The starting design is a 66-residue minibinder, two helices joined by an acidic loop, that lies against a YbaK/EbsC family protein from the TACK group. All structures and outcomes described here are computed, and none has been measured.

Target sequence: MSREELESYLLNRNVKARILTFEKHTMTVEDAERQLGISRERIIKSLLFIDEDGTPVLGIVTGDKRISDKKLRKACGARKLKLAPPTIVKSLTGYDVGALPPVGHKRSIRTFIDPKVMTFEKVYGGGGEVNALLEIDPKDIKRLSEAEVVDISKE

Starting binder: NKKLKKKIEEFFEELEEILEEFFEKLPELIDEIDGDDDEDDNEMDFAQLIYDLMIKIMVLKKEFKN

In silico complex, binder last:
């Protein structure tokens, strides 16, 4: 999966979104905050988890928050969750860790969005490449991924 | 070989920044563990901190190869 494939996905779905490219890497919240000059609250993290059956679960939170294990397990009905290793992220989504967009994965992944993400008109996430960010309306993330909006964050 | 020397110096400058940030965050996490509301959440918090460090090192490694 690549930036071009993400662009094609968005264009085919007629989504008002932009992929921003940079000279430097934007794989971390700190890098994205620096490059964009905006609050980390508008920068989202897409974190992939694996449940006890090997089923992937995607959690989306703002850059100022962490994912709560207890809340996410309750939301998805899992008894146990682990963060997916980088090789598993690549294999399941088609993207590298740090470049993982909230949508446009090579397979459908059950997705949960923290309510704070929905409070912004635009957010910035992984753009499919290490030097790219996706600017998108969080309502489009919810629609495209058929995500559930539920409290999954802490701090 | 001026090019390699400059790349190595930049690598270590960035690595120092990454490690400083990690060591600033680690005591805060340990203090939260002492508050100890939920072991599974604490383990996930540590996993997320390590995951962030790992991504930053992967980025740095890719920059050096370029």
């Amino acid at each position: 999966m690549s930036r071009e494939e993400l662009e094609s996905y968005l264009l085919n779905r007629n989504v008002k979104a932009r992929i921003l490219t940079f000279e430097k890497h934007t794989m971390t919240v700190e890098d994205a905050e620096r490059q964009l000059g905006i609050s980390r609250e508008r920068i989202i993290k897409s974190l992939l988890f694996i449940d006890e059956d090997g089923t992937p679960v995607l959690g989306i939170v703002t850059g100022d928050k962490r994912i709560s294990d207890k809340k996410l397990r309750k939301a998805c009905g899992a008894r146990k969750l682990k963060l997916a290793p980088p090789t598993i992220v690549k294999s399941l989504t088609g993207y590298d860790v740090g470049a993982l967009p909230p949508v446009g994965h090579k397979r459908s992944i059950r997705t949960f969005i923290d309510p704070k993400v929905m409070t912004f008109e635009k957010v910035y996430g992984g753009g499919g490449e290490v030097n790219a960010l996706l600017e998108i309306d969080p309502k489009d993330i919810k629609r495209l991924s058929e995500a559930e909006v539920v409290d999954i964050s802490k701090e | 070989n001026k090019k390699l020397k400059k790349k190595i110096e930049e690598f270590f400058e960035e690595l120092e920044e990454i490690l400083e940030e990690f060591f600033e965050k680690l005591p805060e996490l340990i203090d939260e563990i002492d508050g100890d509301d939920d072991e599974d959440d604490n383990e996930m918090d540590f996993a997320q901190l390590i995951y962030d460090l790992m991504i930053k090192i992967m980025v740095l490694k890719k920059e050096f190869k370029n």

The binder's second helix supplies most of the interface. Near its beginning, D40 and D45 pair with basic target residues, while D41 and Q48 hydrogen-bond to the target's backbone. Binder M44 and Y51 cover a hydrophobic patch formed by target L47, F49 and L83. Farther along, binder I55, M58 and V59 lie over target M27 and V97. Below, residues belong to the binder unless marked as the target's.

What does D41E do to the starting design? D41 hydrogen-bonds to target S68 and to the backbone of target D69 and K70, close to the negative charge of that D69.

Prediction: The mutant is a better predicted binder and becomes the current lead. E41 keeps those hydrogen bonds, rests against target S68 and D69, and adds a salt bridge to target K154. The extra methylene probably lets the carboxylate reach the lysine without leaving the backbone.

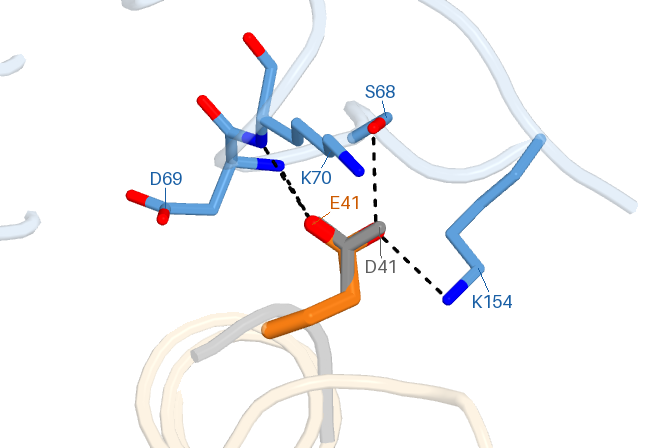
D41E beside target S68, D69, K70 and K154, with the old side chain gray, the new one orange and target residues blue. These views use one predicted model apiece and draw its polar contacts as dashes; the text counts only contacts that most of the models share.

How do D37N, I55F, K62E and E63S fare together? Loop residue D37 has no lasting contact. In the second helix, I55 touches target M27, V97 and G98, K62 pairs with target D96, and E63 hydrogen-bonds to target H25.

Prediction: The modelled interface deteriorates sharply. F55 trades target V97 for T28, E62 loses the salt bridge, and S63 touches target H25 without a hydrogen bond. Ring bulk and charge reversal are both plausible causes, but cannot be separated.

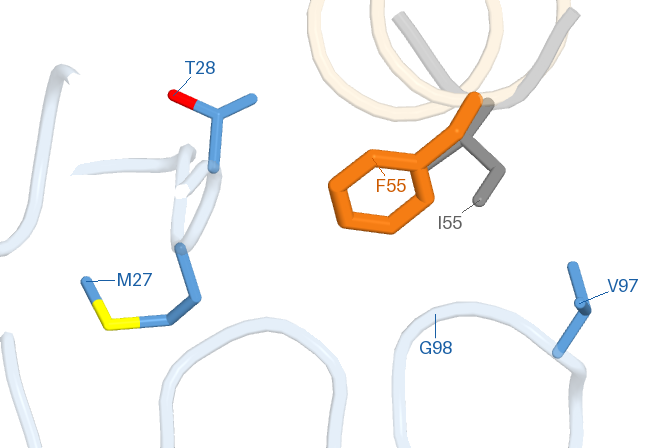
I55F with target M27, T28, V97 and G98.

What follows from D31E, at a first-helix position with no persistent target contact?

Prediction: Predicted binding is essentially unchanged, and the lead stays. E31 keeps the charge and likewise finds no partner.

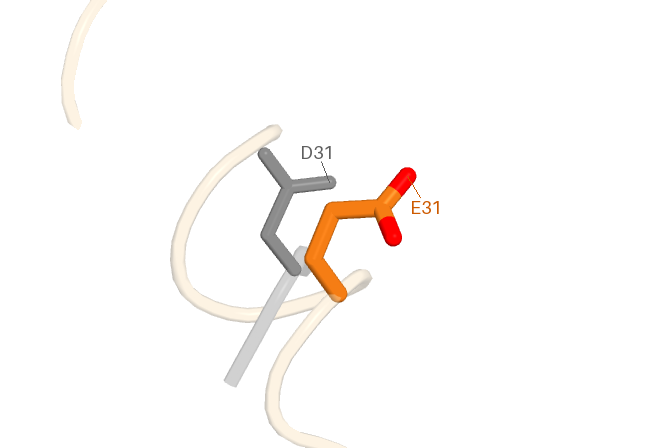
D31E, with no target residue near enough to draw.

What happens with M44F? The methionine lies against target F49, D69, L81, K82 and L83.

Prediction: This is a far poorer predicted binder. F44 gives up target K82 and L83 for I67 and S68, and Y51 loses target V97. A flexible chain seems to follow this surface better than a rigid ring.

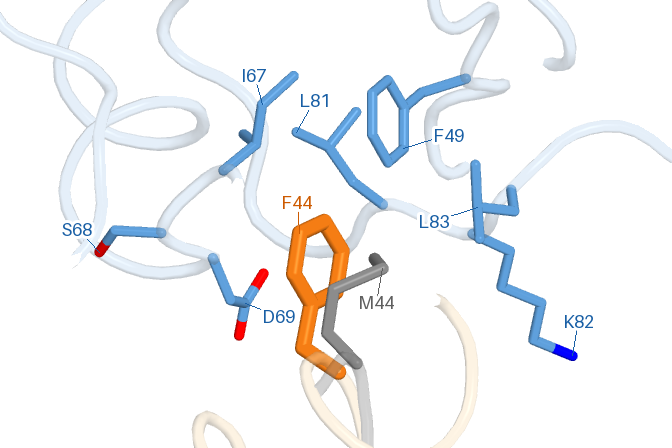
M44F among target F49, I67, D69, L81, K82 and L83.

What is the effect of N1S with I55L? N1 is free of the target, while I55 contacts target M27, V97 and G98.

Prediction: The modelled interface improves, and both substitutions join the lead. L55 retains only target V97, but M58 now reaches target M27, and K62 leaves target D96 to lie on H25 and M27. Leucine's different branching may help this end of the helix settle, although its effect is not isolated from N1S.

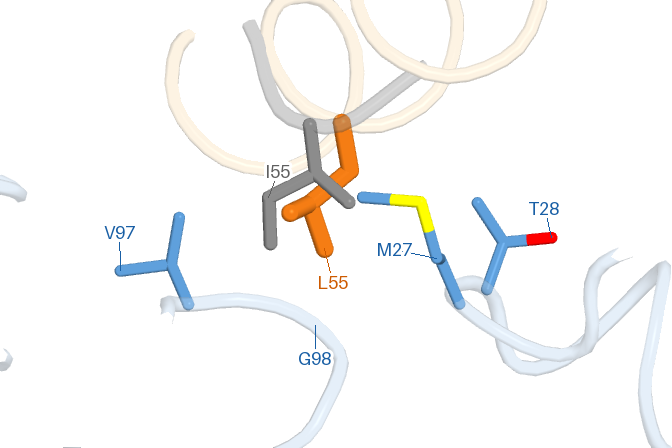
I55L with target M27, T28, V97 and G98.

What comes of combining D38R, E41A, D45N and A47L? In the current lead, loop residue D38 pairs with target R73, E41 engages target S68 through K70 and K154, D45 pairs with target R66 and K154, and A47 grazes target L83.

Prediction: Predicted binding is greatly reduced, and the binder can no longer be placed reliably. Removing acids that face a basic patch is a likely cause, though no single substitution can be blamed.

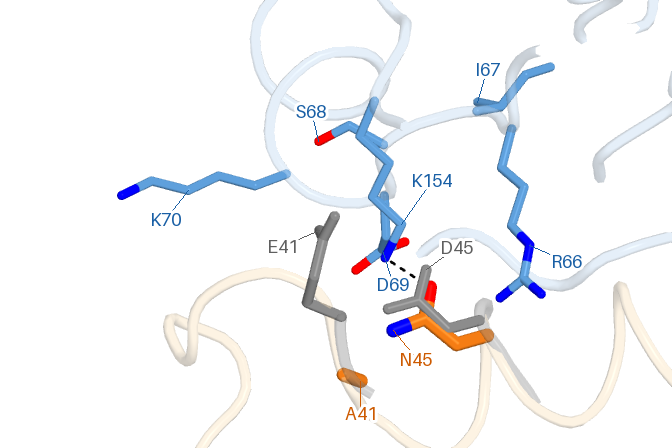
E41A and D45N with target R66, S68, D69, K70 and K154.

And D38F alone? The aspartate forms a salt bridge with target R73 and sits near target D69.

Prediction: The mutant is a much poorer predicted binder. F38 finds no stable partner, while F23 in the first helix newly meets target L83, A84 and P85. Replacing an acid in this loop with a hydrophobic ring may alter how the whole binder sits.

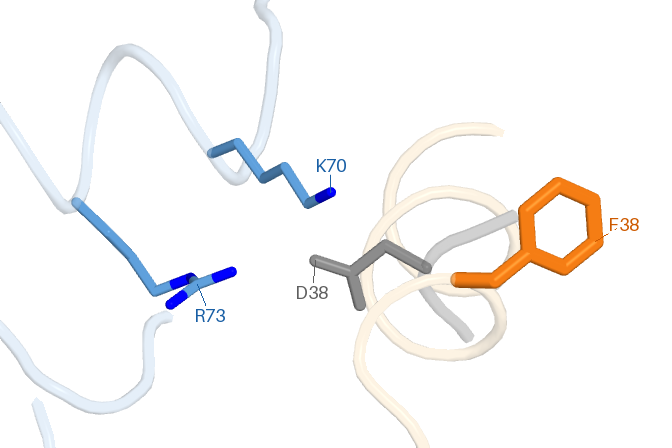
D38F near target K70 and R73.

How does the lead respond to P27Q, D31E, V59A and K62Y? P27 and D31 stand clear of the target. V59 and K62 both touch target H25 and M27, and K62 also reaches target V130.

Prediction: Predicted binding is improved, and all four are carried forward. Y62 covers the same residues as the lysine, A59 keeps target M27, and E63 regains its hydrogen bond to target H25. An aromatic ring may suit this largely uncharged patch, and removing proline may steady the first helix, but the credit cannot be divided.

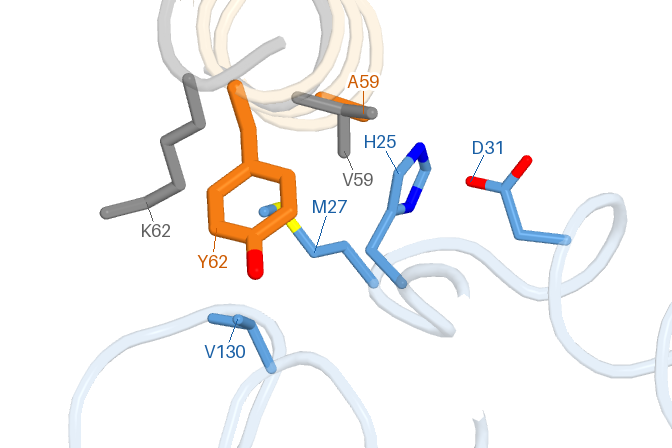
K62Y and V59A with target H25, M27, D31 and V130.

What do D45I, Q48D, M58A and A59M do? D45 pairs with target R66 and K154, Q48 hydrogen-bonds to the backbone of target I67, M58 touches target V97, and A59 touches target M27.

Prediction: The modelled interface deteriorates severely, leaving no trustworthy placement. Polar and hydrophobic contacts are disturbed together, so any of these changes could contribute.

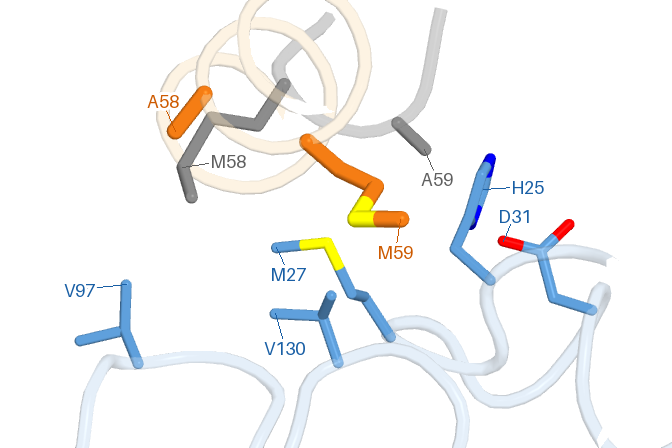
A59M and M58A with target H25, M27, D31, V97 and V130.

What about D40E with N42D, early in the second helix? D40 now pairs with target K80, near target D69, and N42 has no regular partner.

Prediction: Predicted binding stays about level, and neither is kept. E40 pairs with target R73 instead, and D42 remains unengaged. One salt bridge apparently stands in for another.

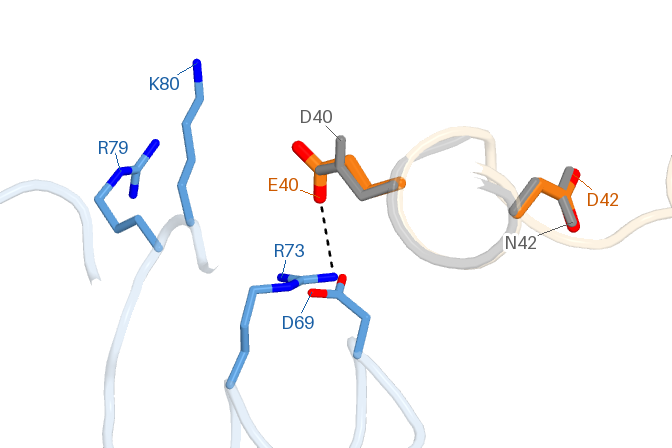
D40E and N42D near target D69, R73, R79 and K80.

How does E24I fare, replacing a first-helix acid that has no lasting target contact?

Prediction: The modelled interface is about as good as before, so the lead stands. The isoleucine does not engage the target either.

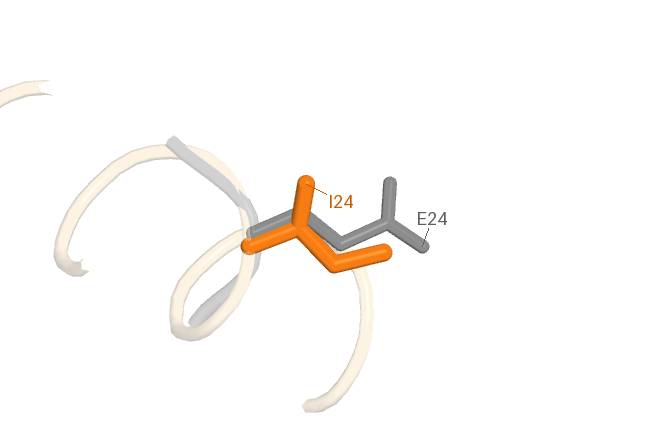
E24I, with no target residue close enough to show.

What results from F23L? In the current lead, this first-helix ring has no consistent contact with the target.

Prediction: The mutant is a comparable predicted binder and is not adopted. L23 stays off the interface, while target M27 touches M58 in place of Y62.

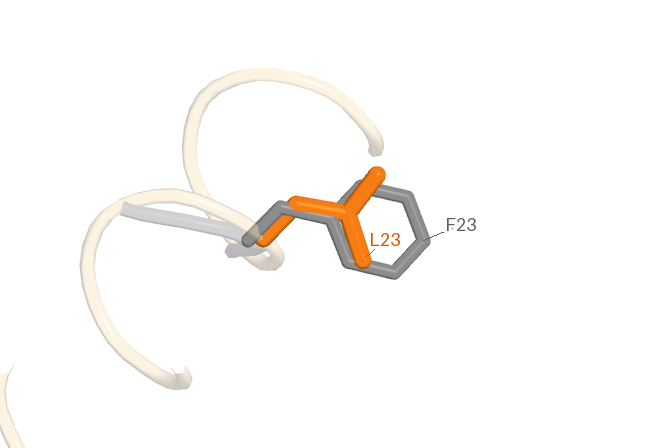
F23L, with no target residue in drawing range.

What if F23L comes with E41D, E43K and Y51S? F23 is off the interface, E41 holds target S68 through K70 and K154, E43 brushes target K80, and Y51 rests on target L47, L83 and V97.

Prediction: Predicted binding is reduced. D41 keeps the salt bridge but loses the hydrogen bond to target S68, S51 only skims target L83, and L23 and K43 have no partner. Shortening residue 41 reverses an earlier gain, and losing the ring at 51 probably uncovers hydrophobic surface.

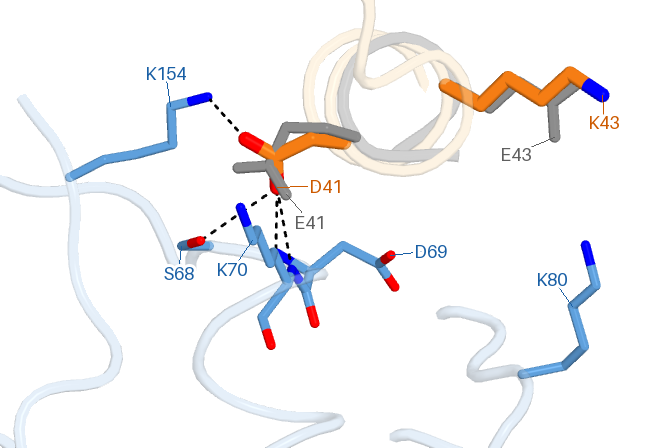
E41D and E43K with target S68, D69, K70, K80 and K154.

What do F23L and E43K do by themselves? Of the original pair, only E43 meets the target, lightly, at K80.

Prediction: Predicted binding is effectively unchanged, and the lead is retained. Neither new residue holds a target contact. This points to E41D, Y51S or both as the source of the previous loss.

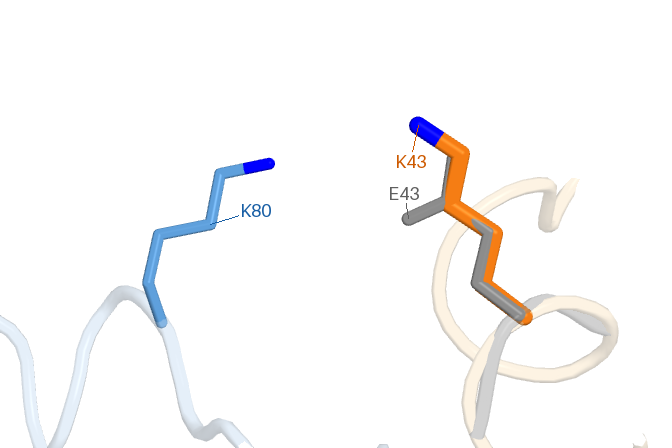
E43K near target K80.

How do E41Q, E43Y, A59R and Y62N perform? E41 binds target S68 through K70 and K154, E43 skims target K80, A59 touches target M27, and Y62 covers target H25, M27 and V130.

Prediction: The result is a far poorer predicted binder. Q41 still hydrogen-bonds to backbone but has no salt bridge, Y43 is unengaged, and N62 keeps only target H25. R59 pairs with target D31 but approaches the positive target R34. Lost charge at 41 and lost packing at 62 may outweigh the new pairing.

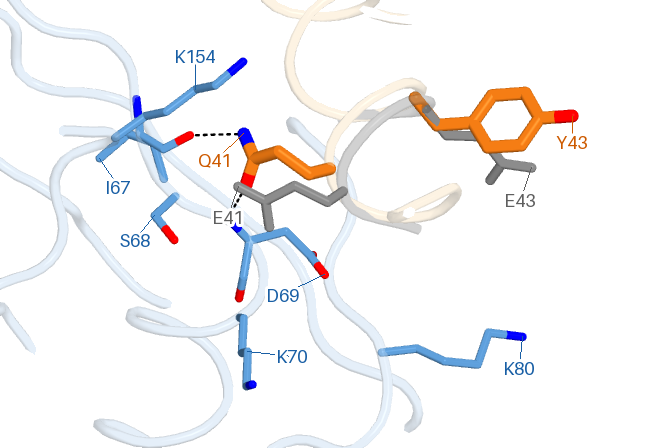
E41Q and E43Y with target I67, S68, D69, K70, K80 and K154.

What happens with E32D and D40E? In the current lead, first-helix E32 has no stable partner, and D40 pairs with target K80.

Prediction: The modelled interface neither improves nor deteriorates appreciably, and the lead stays. D32 remains free and E40 again turns to target R73, suggesting that either acid serves at 40.

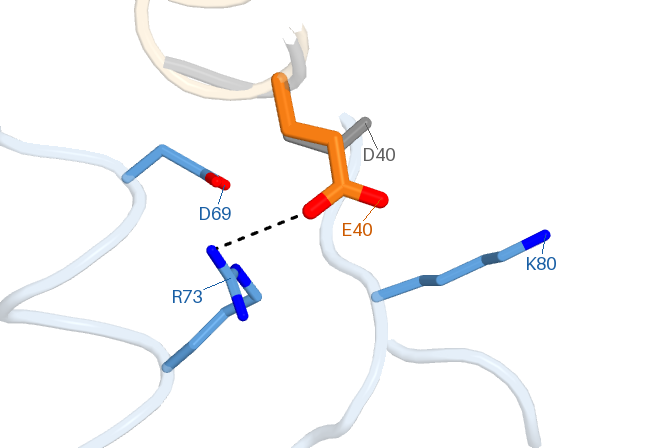
D40E with target D69, R73 and K80.

What does D36S do, at a loop position without a sustained target contact?

Prediction: Predicted binding is about the same, and the substitution is not kept. S36 stays unengaged, but D38 loses its salt bridge to target R73. That bridge alone therefore seems unlikely to explain the large cost of D38F.

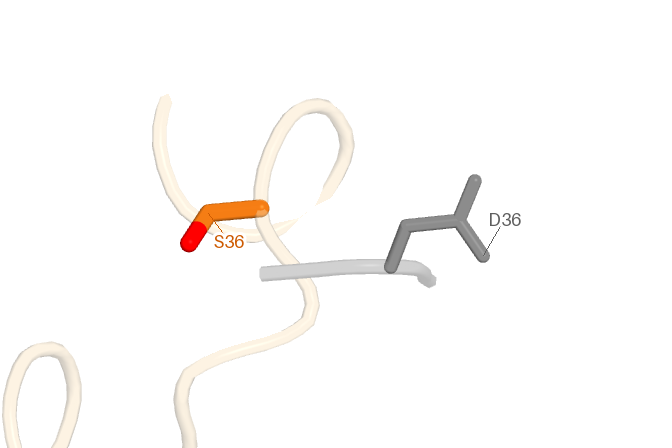
D36S, with the old binder laid onto the new pose and no target residue near enough to draw.

How does Q48D fare alone? Q48 lies against target I67 and hydrogen-bonds to its backbone.

Prediction: Predicted binding is sharply reduced. D48 loses target I67 and touches target R66 without forming a salt bridge. Aspartate is shorter and lacks the amide's hydrogen-bond donor, which probably explains why it cannot replace glutamine even beside a basic patch.

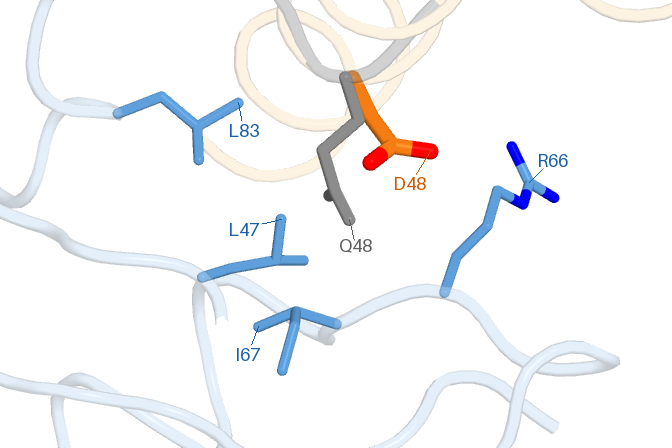
Q48D with target L47, R66, I67 and L83.

What follows from D45E with Y51R? D45 pairs with target R66 and K154, and Y51 covers target L47, L83 and V97.

Prediction: The mutant is a poorer predicted binder. E45 still pairs with target R66 but merely touches K154. R51 keeps target L83 and hydrogen-bonds to the backbone of target A84, yet loses target L47 and V97. The lost salt bridge, the thinner hydrophobic cover or both may be responsible.

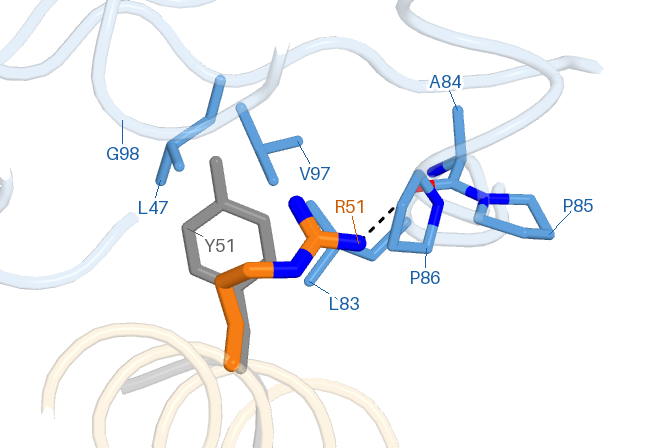
Y51R with target L47, L83, A84 and V97.

The best design overall carries N1S, P27Q, D31E, D41E, I55L, V59A and K62Y. It is a far better predicted binder than the start, and its interface is modelled with confidence.

Final binder: SKKLKKKIEEFFEELEEILEEFFEKLQELIEEIDGDDDEDENEMDFAQLIYDLMLKIMALKYEFKN

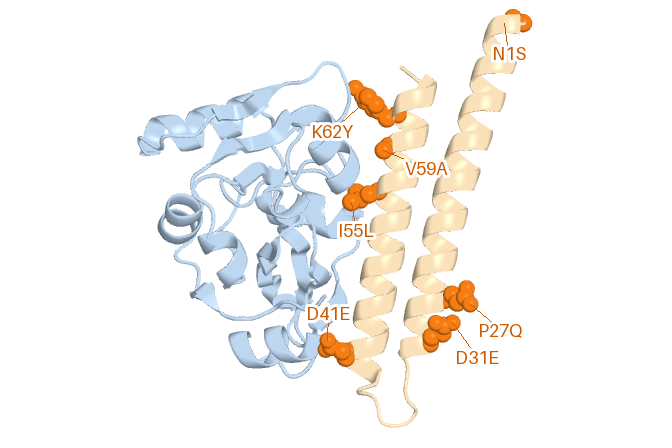
The final complex, with the target pale blue, the binder pale orange and side chains that differ from the start as orange spheres.

Against this target, the predictions favor a helix that begins with acids and continues with closely fitted hydrophobic side chains. At the acidic end, they prefer glutamate at 41, reaching target S68, the adjacent backbone and K154, with aspartate retained at 45 between target R66 and K154. Aspartate is best left at 38, while 40 takes either acid. In the middle, single substitutions support flexible methionine over phenylalanine at 44, and glutamine over aspartate at 48 for the backbone of target I67.

Evidence for the rest comes from combined substitutions and is less certain. It favors tyrosine at 51 over target L47, L83 and V97, leucine at 55, and a small residue at 59 alongside tyrosine at 62, which covers target H25, M27 and V130. The predictions argue against stripping the acids from 38, 41 and 45, replacing the rings at 51 and 62 with small polar groups, or assuming that more bulk packs better. The changes tried at 23, 24, 31 and 36, away from the interface, offer little on their own.